Scientist: The target is a bacterial DUF302 domain-containing protein, with this sequence: MFAITVDMNMSVEQAIAQLRQSLQKEKMGIVSEIDFQATMKEKLNHSIPPYFLLGICGPGYAKRVIDADPDMGALLPCSCAVFETSTGKSRIAIQHPDVVAAQTDKADIKAAMKEALEALQRVAVELRG

The starting minibinder is: DKKMDKKFAKMLKKEEKKAKKLAKKFKDPKHRKKFENFFKNLRKTVIESFKSAKRQGASSEYLQDKIERAEKSFKSFFAQYEKKYLN

Backbone model:
């Protein structure tokens, strides 16, 4: 399982706003946002429903990962997709920290990713209401 | 481009005025704080979404659609909080 997923009864914009708020409680934030719908239309003349690619970062976790192995920055920030599933409904898909943890034997990185997983599980519980 | 920026800023000012007006109607400070916090996060999300669309090269037509989507998102949020916390 590469993602923690949450179905939302709200627009993509409202879902991202709620995600941003929940992440803040866990000392995490959204550090990058790509309007993928705009990318598809502009680059390929291809129409899709609202779809965002987000980068999620807890700076404390990121510091521990990079300090232990700077090459691991290739896997950061953790990806998150938020997209429309139907009118007024959306879905959040957050990269599971085990995706990063599985790429290394370094205990410091595995510990940081376990703590990040616990934080994201609390975020998911809060989003589900 | 500059025309869309002005339209976007005007829409945000309008929604901010509506939010301030509605916030005064919440008698319970706890409900008012929840409303104000969510408005702040929705406003930030709408701003970052508009900026991202511009960085991706979005047309004026697409940016106009983004403004309209933002207006609908604010309207839905206001209605939801009115229904839940105001009689």
């Amino acid at each position: 399982m590469f993602a923690i997923t949450v179905d939302m009864n709200m627009s993509v914009e409202q879902a991202i706003a709620q995600l941003r708020q929940s992440l803040q409680k866990e000392k995490m934030g959204i550090v990058s946002e790509i309007d993928f719908q705009a990318t598809m239309k502009e680059k390929l003349n291809h129409s899709i429903p609202p779809y965002f690619l987000l980068g999620i970062c807890g700076p404390g976790y990121a510091k521990r990962v990079i300090d232990a192995d700077p090459d691991m920055g290739a896997l950061l920030p953790c990806s998150c997709a938020v997209f429309e599933t139907s009118t007024g409904k959306s879905r959040i898909a957050i990269q599971h920290p085990d995706v990063v943890a599985a790429q290394t034997d370094k205990a410091d990185i595995k510990a940081a990713m376990k703590e990040a997983l616990e934080a994201l599980q609390r975020v998911a519980v809060e989003l589900r209401g | 481009d500059k025309k869309m920026d002005k339209k976007f800023a005007k829409m945000l000012k309008k929604e901010e005025k509506k939010a301030k007006k509605l916030a005064k109607k919440f008698k319970d400070p706890k409900h008012r704080k929840k409303f104000e916090n969510f408005f702040k996060n929705l406003r930030k999300t709408v701003i970052e979404s508009f900026k991202s669309a511009k960085r991706q090269g979005a047309s004026s037509e697409y940016l106009q659609d983004k403004i309209e989507r933002a207006e609908k998102s604010f309207k839905s949020f206001f209605a939801q909080y009115e229904k839940k916390y105001l009689n």

Colleague: Every structure and outcome here reflects a computed view of the interface, not a laboratory measurement.

Scientist: Is binding impaired by Ala70→Gly in the binder's third helix?

Colleague: No, it's predicted to be preserved. Neither residue makes steady contact with the target, so the lost methyl group probably contributes little there. The parent sequence stays.

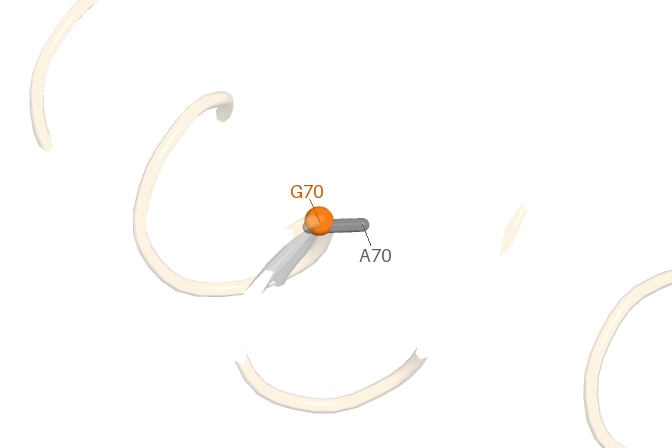
Binder change Ala70→Gly, with the old side chain gray, the new one orange, and no target residue (blue in the close-ups) near enough to draw. Dashes in these pictures mark polar contacts in a single prediction; the discussion ignores those that don't recur across predictions.

Scientist: Assess whether Ser49→Asn, in the second helix, gains or loses affinity.

Colleague: It likely gains. Serine rests against the target's Phe52; asparagine keeps that contact and adds a hydrogen bond to the target's Glu33. Its longer, neutral amide seems suited to reaching that carboxylate. This becomes the parent sequence.

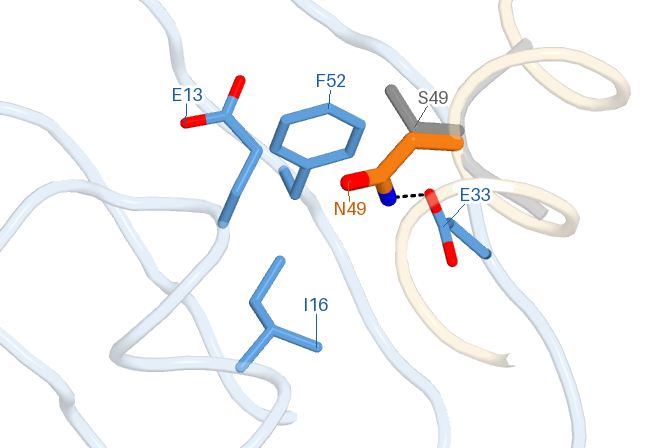
Ser49→Asn with target residues Glu13, Ile16, Glu33 and Phe52.

Scientist: Can I order Ser52→Thr, a turn further along, without worrying about losing binding?

Colleague: Yes, the prediction is a large improvement. Serine touches the target's Glu33 and hydrogen-bonds to the backbone of Glu33 and Asp35. Threonine hydrogen-bonds to Glu33 and lies against the target strand from Glu33 through Ile34 to Asp35. Its extra methyl probably tightens the fit while the hydroxyl remains available. We carry it forward.

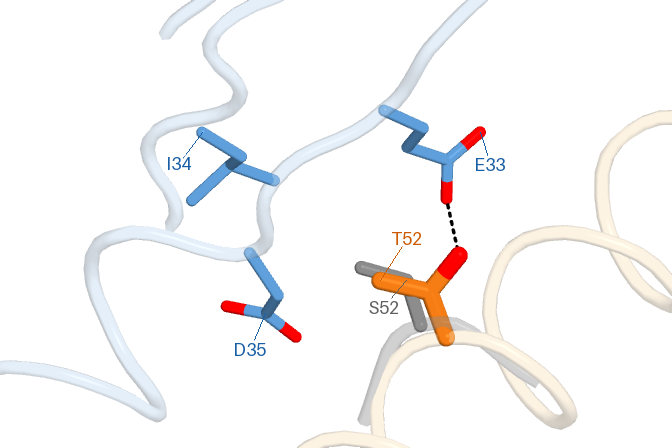
Ser52→Thr with target residues Glu33, Ile34 and Asp35.

Scientist: What's the expected outcome of Arg69→Leu, in the third helix, relative to the parent sequence?

Colleague: Likely much impaired. Arginine forms salt bridges with the target's Glu13 and Glu84 and leans on Glu13 and Pro50. Leucine only grazes Glu13 and Pro50, and has no charge to offer this acidic patch. Arg69 stays.

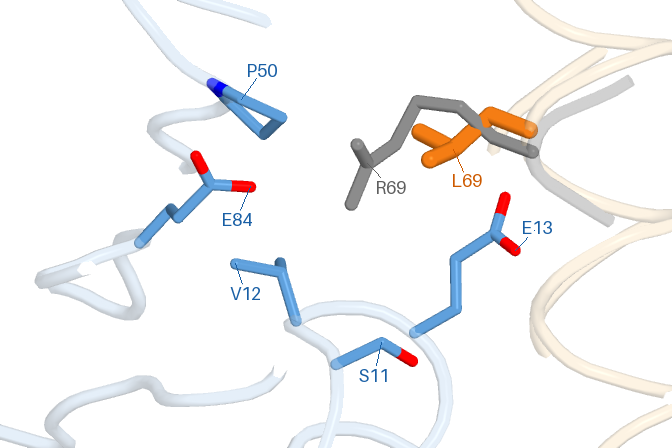
Arg69→Leu with target residues Ser11, Val12, Glu13, Pro50 and Glu84.

Scientist: What's your best estimate for Phe77→Thr, later in that helix: stronger, weaker or unchanged binding?

Colleague: Stronger, by this estimate. Phenylalanine hardly reaches the target's Gln14, whereas threonine hydrogen-bonds to it. A small hydroxyl side chain appears to partner that amide better than an aromatic ring does. Thr77 joins the parent sequence.

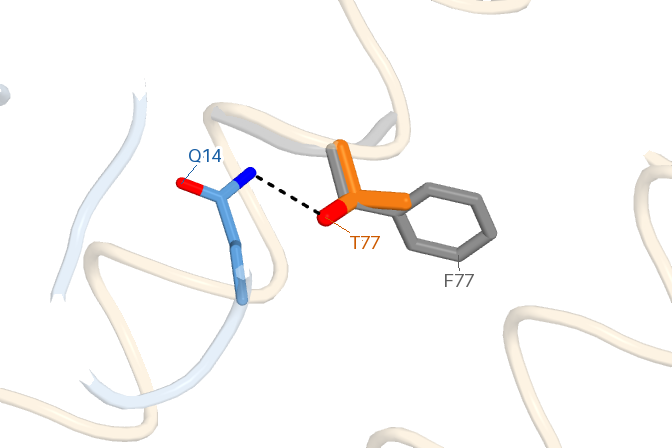
Phe77→Thr with target residue Gln14.

Scientist: Is binding impaired by Thr52→His?

Colleague: Yes, severely, in the prediction. Histidine still touches the target's Glu33, but loses threonine's hydrogen bond and its contacts with Ile34 and Asp35. The binder's Arg55 also loses its bond to the Glu33 backbone. The ring may be too bulky to sit snugly against the strand, so we keep Thr52.

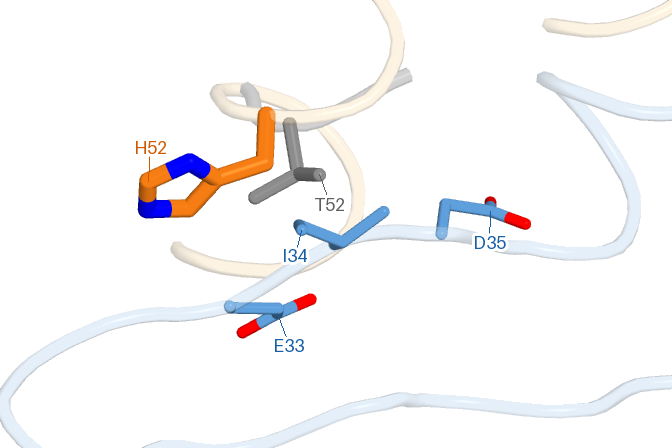
Thr52→His with target residues Glu33, Ile34 and Asp35.

Scientist: Is Ser73→Tyr, in the third helix, likely to gain or lose affinity?

Colleague: Likely to lose a great deal. Serine hydrogen-bonds to the target's Ser11 and Glu13. Tyrosine bonds only to Glu13, though it presses against Ser11, Glu13 and Gln14. Meanwhile the binder's Phe38 and Leu42 lose contact with Gln14, and Leu42 with Glu13, suggesting that the ring displaces neighbouring packing. Ser73 stays.

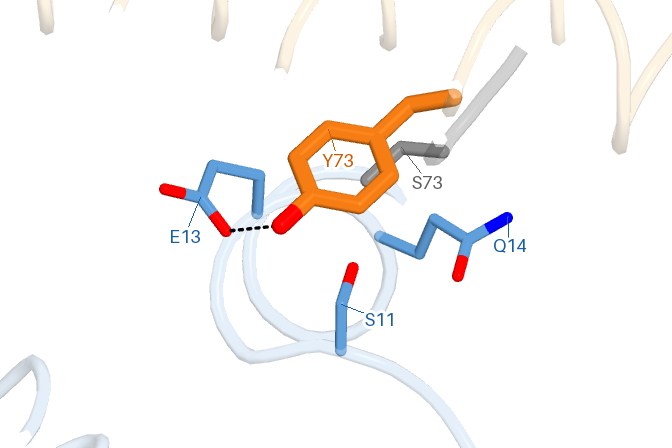
Ser73→Tyr with target residues Ser11, Glu13 and Gln14.

Scientist: Could I order the loop change Gly57→Glu without losing binding?

Colleague: Yes, predicted binding holds steady. Both residues merely brush the target's Glu42, so the added negative charge is probably too peripheral to matter. With no gain, the parent sequence is unchanged.

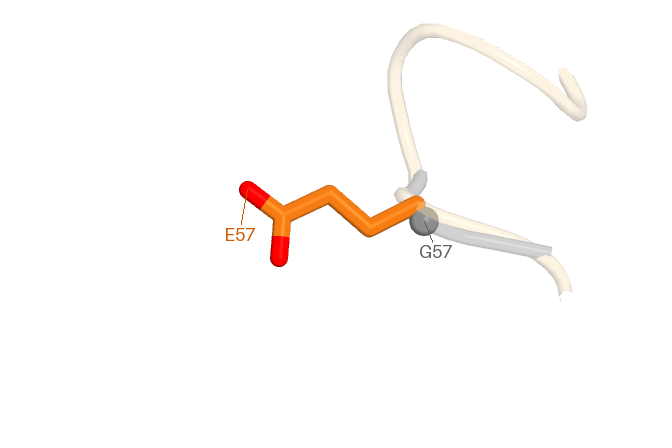
Gly57→Glu, with no target residue near enough to draw.

Scientist: Report the expected outcome of Tyr62→Thr, in the third helix.

Colleague: Likely comparable to the parent sequence. Tyrosine lies against the target's Asp35, Gln37 and Ala38, with hydrogen bonds to Asp35, Gln37 and the Ala38 backbone. Threonine gives these up and bonds to the target's Glu42, while the binder's Lys66 and Gln80 gain bonds to Gln37 and Gln14, respectively. Those may compensate. We retain Tyr62.

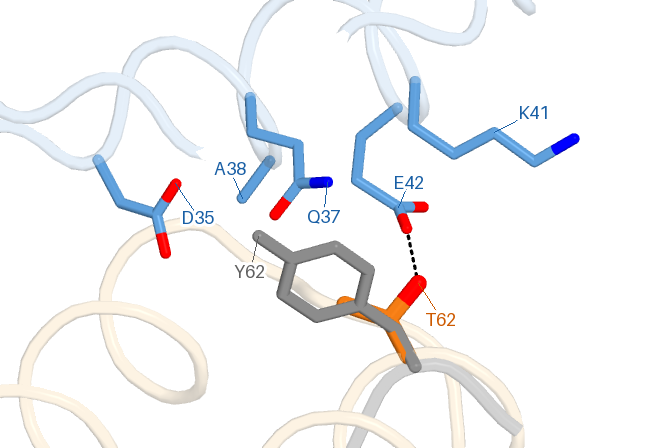
Tyr62→Thr with target residues Asp35, Gln37, Ala38, Lys41 and Glu42.

Scientist: With Thr77 now present, would you estimate that Arg69→Leu strengthens, weakens or preserves binding?

Colleague: Weakens it greatly, by this estimate. Leucine does sit against the target's Glu13 here, but the salt bridges to Glu13 and Glu84 are gone, as is the packing on Pro50. Nonpolar contact seems a poor substitute for charge pairing, and Arg69 remains.

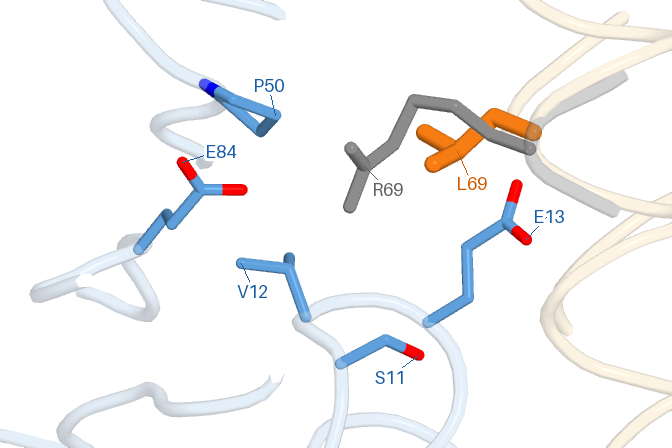
Arg69→Leu with target residues Ser11, Val12, Glu13, Pro50 and Glu84.

Scientist: Does Asn37→Tyr, in the second helix, impair binding?

Colleague: No, the model has it preserved. Asparagine scarcely meets the target's Gln21; tyrosine rests on it and hydrogen-bonds to the target's Gln24. The binder's Arg55 loses its bond to the Glu33 backbone, which might offset that. The parent sequence stands.

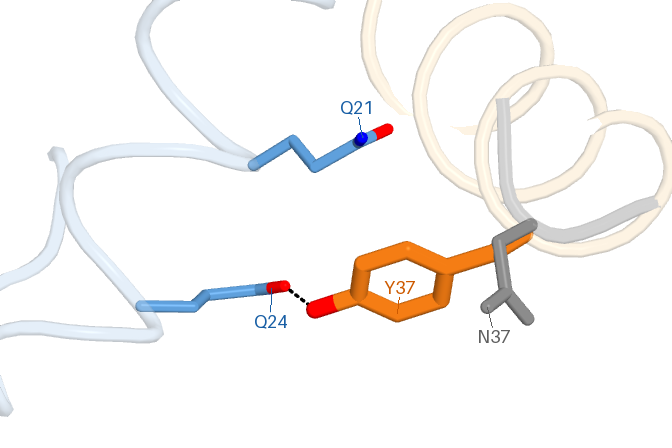
Asn37→Tyr with target residues Gln21 and Gln24.

Scientist: Assess Arg69→Gln for a gain or loss of affinity.

Colleague: A loss is likely. Glutamine only skims the target's Glu13, Gln37 and Pro50, and cannot form arginine's salt bridges with Glu13 and Glu84. The predicted drop is smaller than with leucine, but polarity alone appears insufficient: this site seems to need positive charge and reach. We keep arginine.

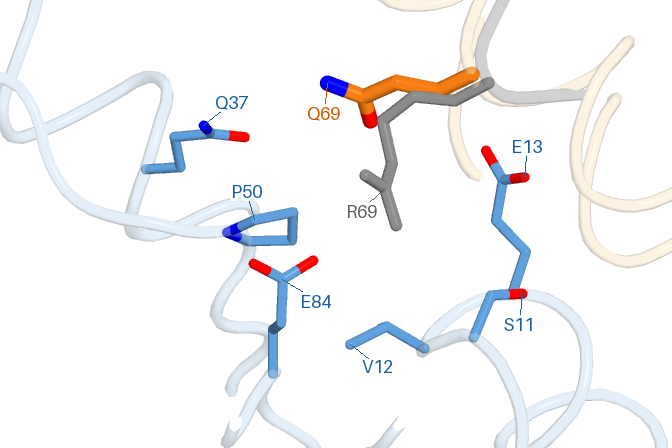
Arg69→Gln with target residues Ser11, Val12, Glu13, Gln37, Pro50 and Glu84.

Scientist: Can I order Asn49→Asp without worrying about binding?

Colleague: No, binding likely drops. Aspartate keeps the contact with the target's Phe52, but trades the Glu33 hydrogen bond for a negative charge near both Glu13 and Glu33. The binder's Thr52 also loses its Glu33 bond and Asp35 contact. Since aspartate and asparagine are so alike in shape, repulsion is the probable cause. Asn49 stays.

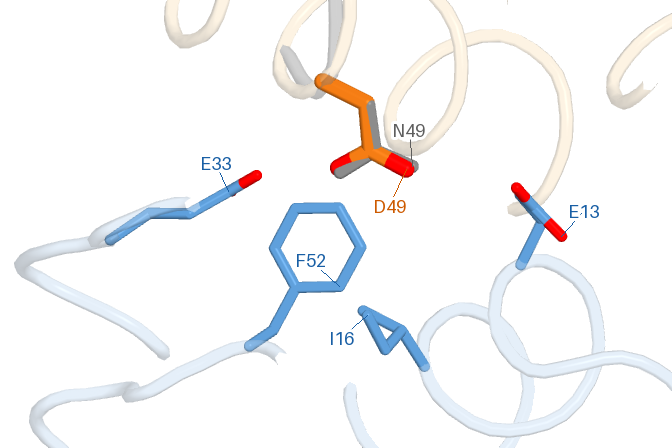
Asn49→Asp with target residues Glu13, Ile16, Glu33 and Phe52.

Scientist: What's expected of Gly57→Ser relative to the parent sequence?

Colleague: Likely comparable binding. Like glycine, serine makes only glancing contact with the target's Glu42, again suggesting a tolerant loop position. The change isn't carried forward.

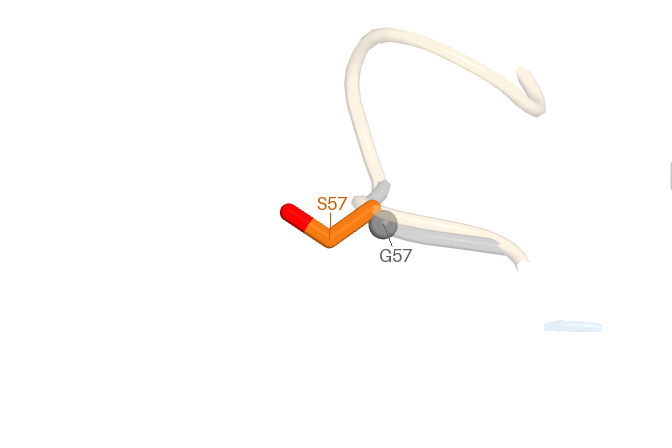
Gly57→Ser, with no target residue near enough to draw.

Scientist: Could you estimate whether Asn49→Arg strengthens, weakens or preserves binding?

Colleague: Weakens it sharply, by this estimate. Arginine lies against the target's Ile16 and Phe52, losing the Glu33 hydrogen bond and forming no salt bridge. The binder's Asn41 loses its packing on Ala17 and Gln21, and Thr45 its bond to the target's Arg20. Despite the nearby acids, arginine is probably too large for this spot. We keep Asn49.

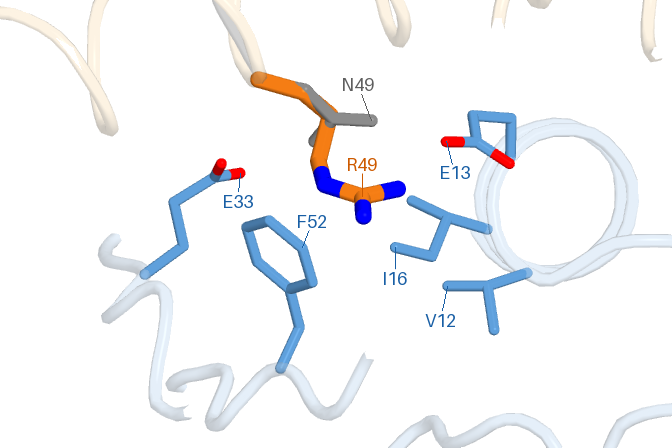
Asn49→Arg with target residues Val12, Glu13, Ile16, Glu33 and Phe52.

Scientist: Is binding impaired by Leu42→Thr, in the second helix?

Colleague: Yes, a large loss is predicted. Leucine nestles against Glu13, Gln14 and Ala17 on a target helix, while threonine hardly reaches Gln14 and Ala17. The binder's Phe38, Asn41 and Arg69 lose packing too, and new contacts from its Ser73 and Ser76 to Gln14 don't appear to compensate. Leucine's nonpolar bulk probably helps seat the binder, and it stays.

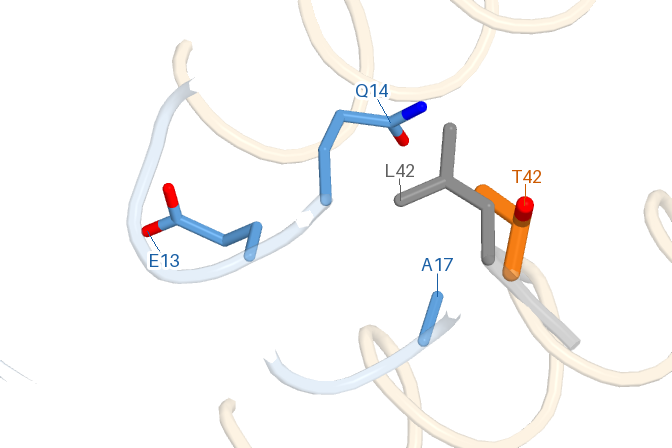
Leu42→Thr with target residues Glu13, Gln14 and Ala17.

Scientist: Is Asn37→His likely to gain or lose affinity?

Colleague: Likely neither. Histidine rests on the target's Gln21, which asparagine only brushes, and the binder's Gln80 gains a bond to Gln14. As with tyrosine, extra contact here brings no predicted benefit, so the parent sequence is unchanged.

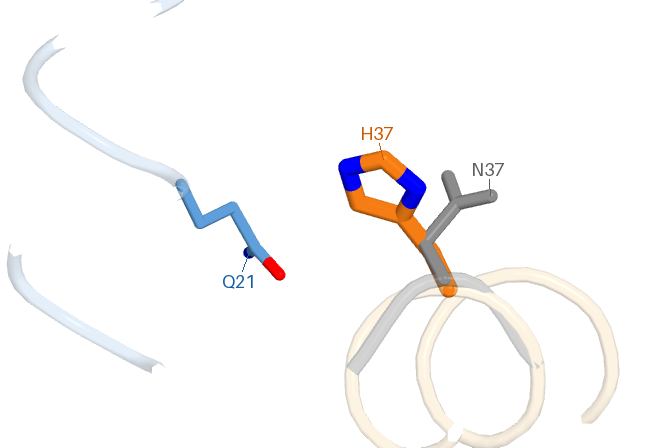
Asn37→His with target residue Gln21.

Scientist: Which design comes out best overall?

Colleague: The one carrying Ser49→Asn, Ser52→Thr and Phe77→Thr. Its interface is modelled with confidence, and it is predicted to bind far better than the starting design. Its sequence is: DKKMDKKFAKMLKKEEKKAKKLAKKFKDPKHRKKFENFFKNLRKTVIENFKTAKRQGASSEYLQDKIERAEKSFKSTFAQYEKKYLN

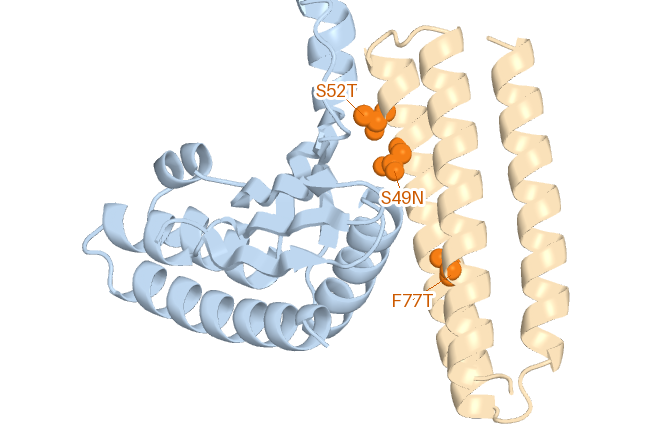
The final complex, with the target pale blue, the binder pale orange and the side chains that differ from the start as orange spheres.

Scientist: So what does this target want from a binder?

Colleague: The predictions favor close-fitting polar side chains beside a patch of nonpolar packing. Binder position 42 wants leucine-like bulk against the target's Glu13, Gln14 and Ala17. Phe38, Asn41 and Thr45 meet the same target helix, though no variant changes them. Position 49 favors a compact, neutral hydrogen-bond donor for the target's Glu33, and position 52 favors threonine against the strand from Glu33 to Asp35. Position 69 favors arginine, pairing with the target's Glu13 and Glu84. Small hydroxyl side chains suit positions 73 and 77, facing the target's Ser11, Glu13 and Gln14.

Binder positions 37, 57, 62 and 70 tolerate the changes tried, without gain. The predictions argue against bulky residues at 49, 52 or 73, negative charge at 49, a smaller polar residue at 42, and losing the positive charge at 69.